A nanobody against ATP synthase subunit delta

A loop methionine is the landmark of this site on ATP synthase subunit delta from Silvanigrellales. The starting nanobody gathers framework, CDR2 and CDR3 side chains around it, while CDR1 lies against a neighboring helix.

Target sequence: MKKFSGSLARRYGTALFECAVEASNKVDSSIFDNFVEISSALLVQCDKNMTSYFANPTLSFEEKIKLLDEILNKILMGSKISSEFREFLKIVIANHRFSELTSILKYFLAKADEYRGITRAKIVSAKKLEESSVTDFSDALHNVLNKKVLLETEIDESLRSGFIIKIGNTNVDASLRSRLLNLKESLS

Starting nanobody: QVQLVESGGGLVQAGGSLRLSCGASGTGIRIIAMGWYRQASGKQRELVASILRSGDTHYADSVKGRFTISRDNAKNTVYLQMNSLKPEDTAVYYCKAIARLGNYGGAYWGQGTQVTVSS

Predicted starting complex, target first:
């Protein structure tokens, strides 16, 4: 498991993860997915302007909570947030850490991926890959790794040949790519 | 690039029904939430209904009981069944999706589809 931006993100992100696991076990197995969905929605929609309001010293804690609820309602298109997740966010505000929310949520989502057996991978290539090629790579990685793979692409025109496949923090050379493609071909 | 394509709008008599659909496409996209907003002439865009990937739904008070949102996660498609339509439901209806692409993502909007309810 990789460290993300300092010990605060690790501490708070771990706390959120343990809360998600505990709530999922005690209440409803779907709660873990709800934590992931809420975290993803916050991460993609929270910006510096939004988080800076929580750093405003003229707002009381109660005013910050009212603002939080309004933002959550808007970001989630009216859907309700679990009480456990909301209480976590209140703790982040109370400890003056809301500016760290992006790092906290990234850490949580990384742990959640590991917990659910999801592996992220990136293909770096000299030119844009066809969408069908991306699908083929994703399928091949899934078959070899026996994990769900979330694949993204990146173009690096300085590459002279082949692909770089990054799984977690490791680079994967063209030899692995060839084995994955040969395996896929032999199974068709 | 996330692309949203709406369909199903049109002209209908009051009391009638329409079904809107919105498909989301994009390489490696994961849809977190989808929903419908509407904008009547001269008014602000307002939330009509939304659905999370988990299936949790939300409706505006003005449409509750008349409209039903549903989804097909395999097709990344959301539907809005609009029953008992009223002239006040006349608006351009926009699909919105909140989606994740790798480590980033955002909110995406369709181009809109006109719904006109005549009395």

Numbering runs sequentially along each chain, with no antibody scheme, making that methionine Met77. All structures and binding outcomes here are computational estimates, and none has been measured. Each variant is built on the current lead and compared with it, and only improvements are carried forward.

1. I98L, in CDR3, increases predicted affinity and becomes the current lead. Isoleucine touches target Gln45 and Met77, whereas leucine lies along the target helix at Ala41, Val44 and Gln45. Binder Tyr37 loses its contact with Met77. Branching farther from the backbone may suit the helix in this version of the binder.

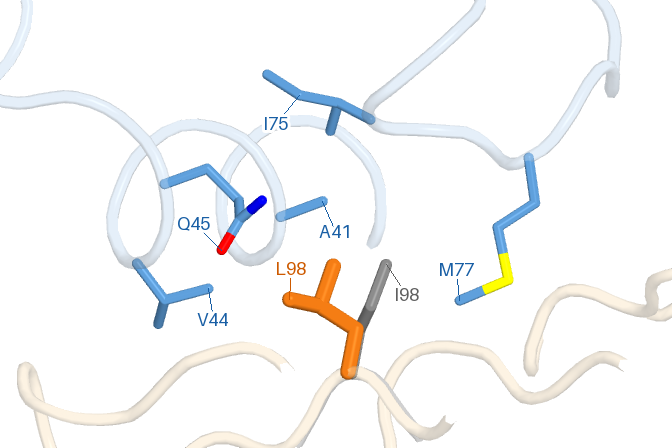
I98L beside target Ala41, Val44, Gln45 and Met77, with the old side chain gray, the new one orange and target residues blue. The close-ups each come from a single predicted structure, whose polar contacts are dashed; the text counts only contacts that most of the models share.

2. G26L in CDR1 and L52I in CDR2 are together disfavored by the calculation. Leu26 reaches target Lys128, but Ile52 gives up leucine's packing against target Ser79. Binder Tyr37 regains target Met77, while binder Ile32 loses target Val44. Looser CDR2 packing could be the cost, though neither swap is tested alone.

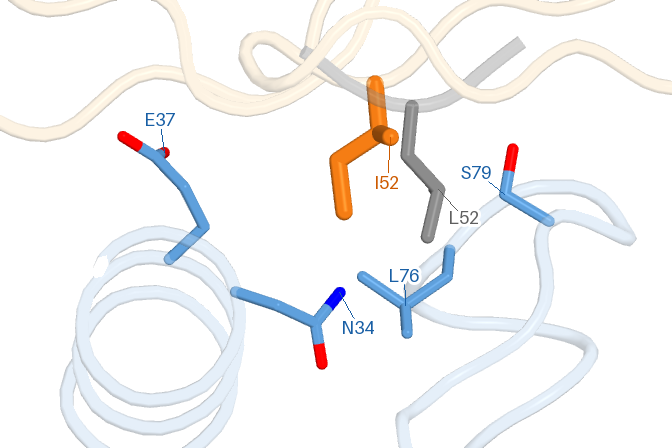
L52I with target Asn34, Glu37, Leu76 and Ser79.

3. S50V, in CDR2, is predicted to be very harmful. Ser50 rests against target Met77 and hydrogen bonds to its backbone and to target Ser79. With valine, no reliable binding arrangement emerges. A branched side chain lacking a hydroxyl probably fits poorly so close to the loop's polar groups.

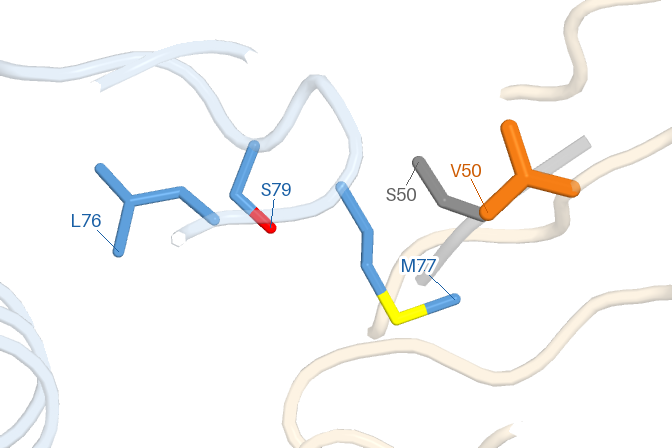
S50V with target Leu76, Met77 and Ser79.

4. With R100L in CDR3, predicted affinity decreases. Both side chains pack against target Val44, and leucine removes a positive charge near target Arg120. That apparent relief does not pay, suggesting that arginine's reach or polar tip is worth more than the repulsion costs.

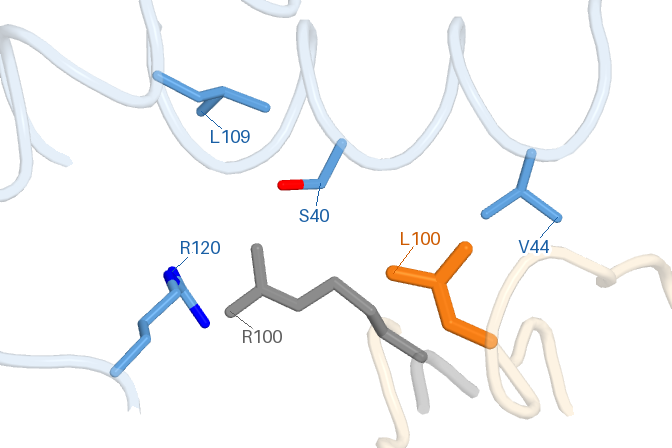
R100L with target Ser40, Val44, Leu109 and Arg120.

5. R30Y, in CDR1, is superior by the score and is carried forward. Arg30 has no stable partner in the current lead, whereas tyrosine meets target Leu150. Binder Thr27 gains target Thr153, binder Leu98 trades target Ala41 and Val44 for Met77, and binder Leu47 leaves Met77. The benefit could come from adding the ring or from removing arginine.

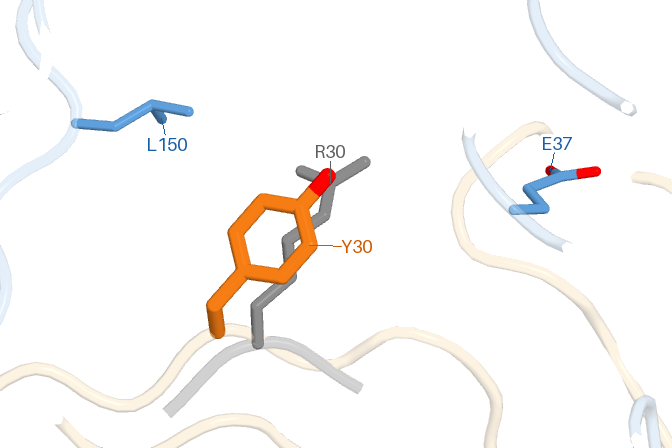
R30Y with target Glu37 and Leu150.

6. Y30S leaves predicted affinity about the same, so tyrosine stays. Serine gives up target Leu150, binder Ile32 loses target Val44, and binder Leu47 returns to target Met77. Since the ring is dispensable, the earlier gain may owe more to removing arginine, which sits near the like-charged target Arg116 in the starting model.

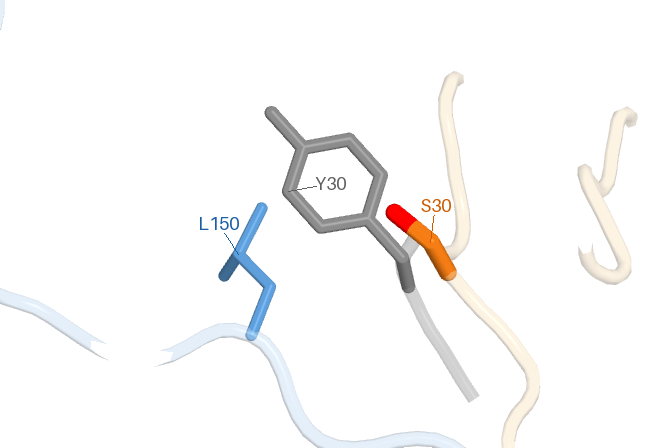
Y30S with target Leu150.

7. Y104G, in CDR3, is predicted to be harmless but brings no gain. Tyrosine has no lasting contact with the target, and glycine only grazes target Val44. This ring appears to contribute little to the interface.

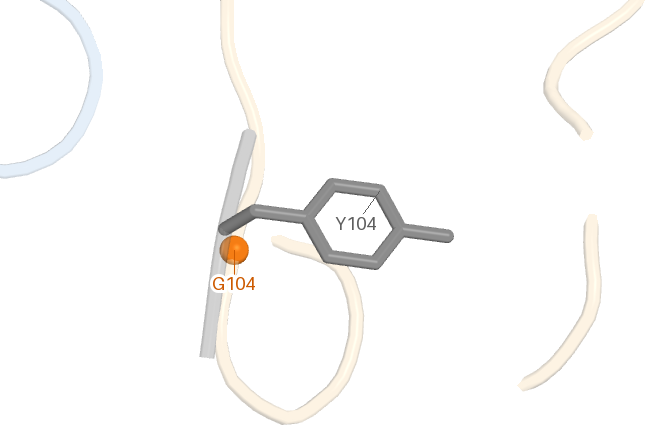
Y104G, with the old binder overlaid on the new pose and no target residue near enough to show.

8. R53S in CDR2 with R100K in CDR3 has a neutral predicted effect. Either residue at 53 only brushes target Glu37. In the current lead, Arg100 packs against target Val44 and forms a salt bridge with target Glu152, while lysine scarcely reaches either. Binder Tyr30 loses target Leu150, and binder Leu47 gains target Met77. Unlike leucine, lysine keeps a long, charged side chain, which may explain the tolerance.

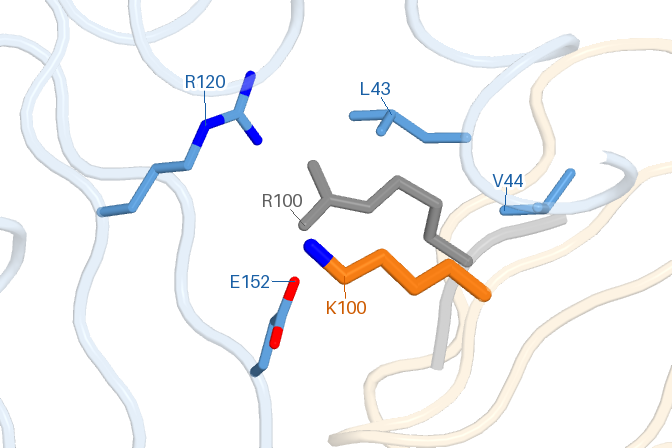
R100K with target Leu43, Val44, Arg120 and Glu152.

9. A99I, in CDR3, is level with the current lead by the score. Alanine and isoleucine alike make only glancing contact with target Val44, although binder Leu47 picks up target Met77. The extra hydrophobic bulk seems to find nothing to cover.

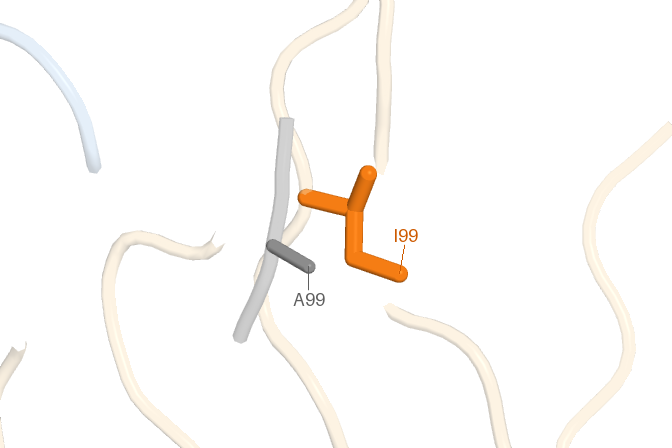
A99I, with no target residue close enough to draw.

10. For G105L, in CDR3, the predicted effect is strongly negative. Glycine hardly meets target Val44, yet the leucine variant cannot be placed on the target with confidence. Direct contacts do not explain this. The loop may need glycine's small size or backbone freedom.

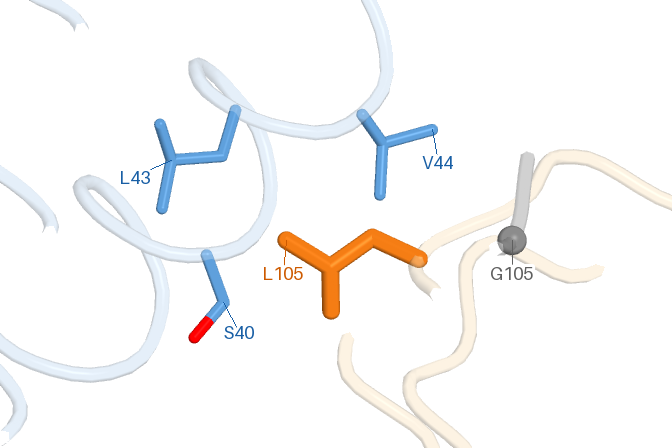
G105L with target Ser40, Leu43 and Val44.

11. Y30F and G35A, both in CDR1, give a variant that is inferior by the score. Phenylalanine loses tyrosine's contact with target Leu150. Ala35 packs against target Met77, which glycine only skims, and binder Leu47 joins it, while binder Leu52 loses target Leu76. Because serine is tolerated at 30, crowding around Met77 is a plausible cause, but the pairing leaves this open.

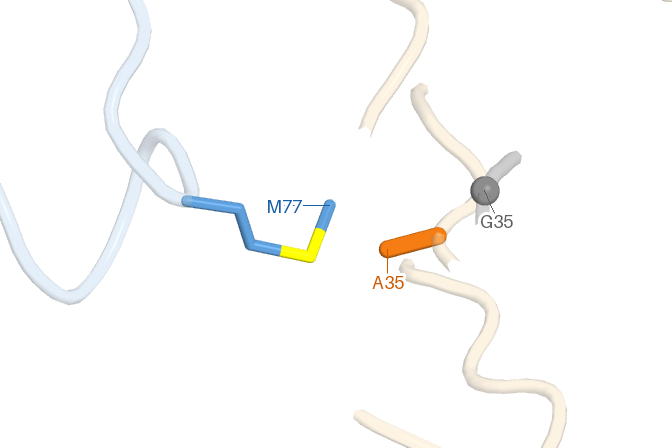
G35A with target Met77.

12. L98I restores the original CDR3 residue with little change in predicted affinity, so leucine stays. Leucine here touches target Gln45 and Met77, and isoleucine touches Ala41 and Gln45. Binder Leu47 takes up Met77, and binder Ile32 loses target Val44. Leucine's earlier advantage therefore seems to depend on the surrounding sequence.

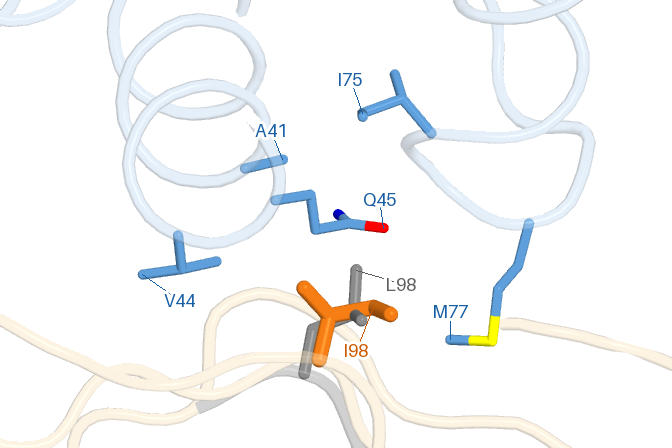
L98I with target Ala41, Val44, Gln45 and Met77.

13. S54H in CDR2 with G105V in CDR3 is strongly disfavored by the calculation. His54 keeps serine's hydrogen bonds to target Glu37 and adds packing on target Asp33, Asn34 and Glu37, while Val105 settles against target Val44. However, the binder shifts, and among other changes its Thr27, Ile32 and Leu52 lose target Thr153, Val44 and Glu37, respectively. Given G105L, replacing the glycine is the likelier cause.

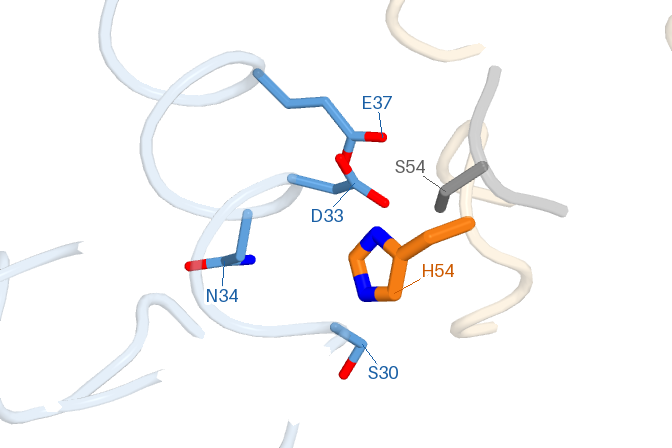
S54H with target Ser30, Asp33, Asn34 and Glu37.

14. With G102Y and G106F in CDR3, predicted affinity decreases sharply. Gly102 only skirts target Glu152, whereas tyrosine leans on target Arg120. Position 106 remains marginal to target Val44. Binder Ile32 and Arg100 both lose Val44, and binder Arg53 approaches the like-charged target Lys148. The rings may distort the loop, though their effects cannot be separated.

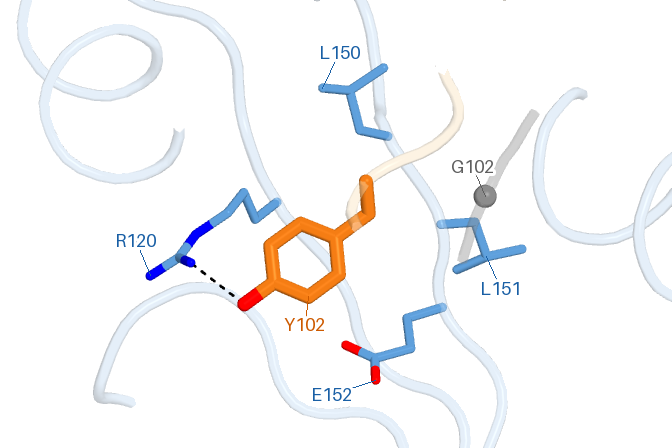
G102Y with target Arg120, Leu150, Leu151 and Glu152, the old binder overlaid on the new pose.

15. A33V in CDR1 with R53S in CDR2 is predicted to be helpful, and both swaps enter the current lead. Ala33 barely reaches target Met77, while valine packs against it and target Leu76. Ser53 turns arginine's faint contact with target Glu37 into a hydrogen bond. Nearby contacts adjust, with binder Tyr30 moving from target Leu150 to Ser40, and binder Ile32 from target Val44 to Glu37. R53S brought no gain alongside R100K, which hints that valine matters, but neither swap is isolated.

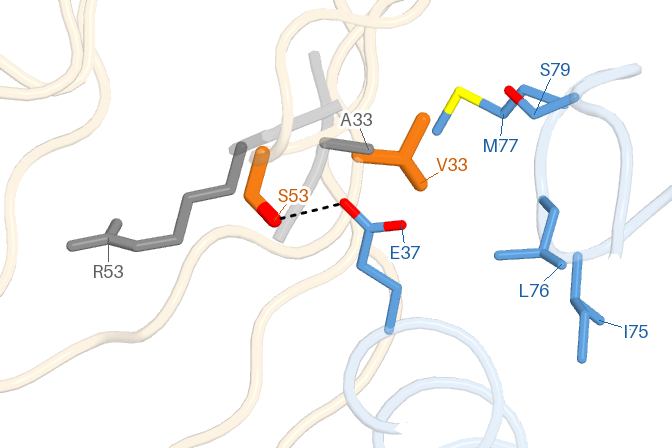
A33V and R53S with target Glu37, Leu76, Met77 and Ser79.

16. A99I with R100K, in CDR3, is neither favored nor disfavored. Position 99 still only grazes target Val44. Lysine keeps arginine's packing on target Ser40 and Val44 but drops the Ser40 hydrogen bond and the contact with target Leu109. Binder Leu101 also loses target Glu152. Those lost contacts appear dispensable here.

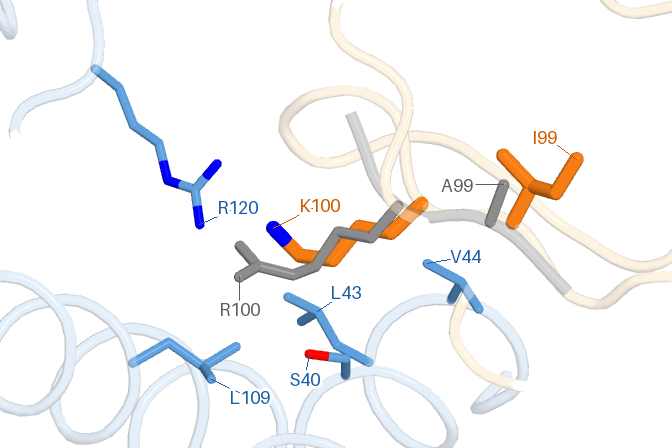
R100K and A99I with target Ser40, Val44, Leu109 and Arg120.

17. A99I alone again makes no appreciable difference to the score. Neither side chain does more than brush target Val44, consistent with a position that contributes little directly.

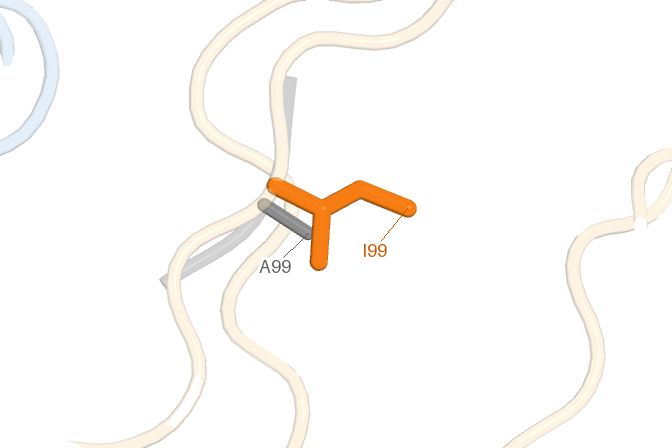
A99I, with no target residue near enough to appear.

18. D56S, in CDR2, is predicted to be harmless, without improving on the current lead. Neither aspartate nor serine holds a steady target contact, so the negative charge seems unimportant here.

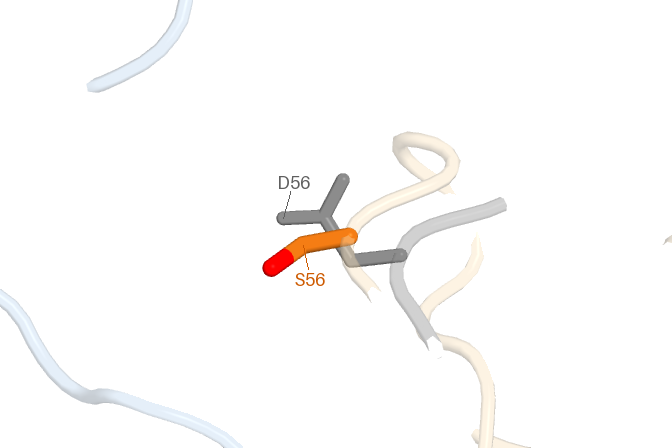
D56S, with no target residue within drawing range.

The best design is variant 15, which carries R30Y, A33V, R53S and I98L. It is far superior to the start by the score, and its interface is predicted with confidence.

Final nanobody: QVQLVESGGGLVQAGGSLRLSCGASGTGIYIIVMGWYRQASGKQRELVASILSSGDTHYADSVKGRFTISRDNAKNTVYLQMNSLKPEDTAVYYCKALARLGNYGGAYWGQGTQVTVSS

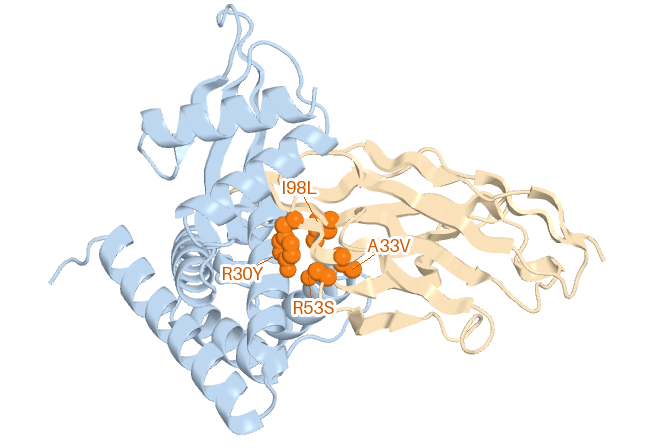
The final complex, with the target pale blue, the binder pale orange and side chains that differ from the start as orange spheres.

The predictions favor a binder that fits closely around target Met77 and also holds the neighboring helix. At the loop, binder Val33, Leu47, Leu52 and Lys96 supply aliphatic packing, while Ser50 and His58 hydrogen bond to the target backbone. Along the helix, the favored design places small hydroxyl side chains at binder 53 and 54 against target Glu37, isoleucine at 32, and leucine or isoleucine at 98. Binder position 100 does best with a long, positive side chain, while 30 accepts tyrosine or serine.

The calculations argue against arginine at binder position 30, valine at 50, leucine at 100 and bulk at Gly105. Paired swaps also counsel caution about enlarging binder Gly26, Gly35, Gly102 or Gly106, or placing isoleucine at 52. The swaps tried at 56, 99 and 104 offer no predicted gain.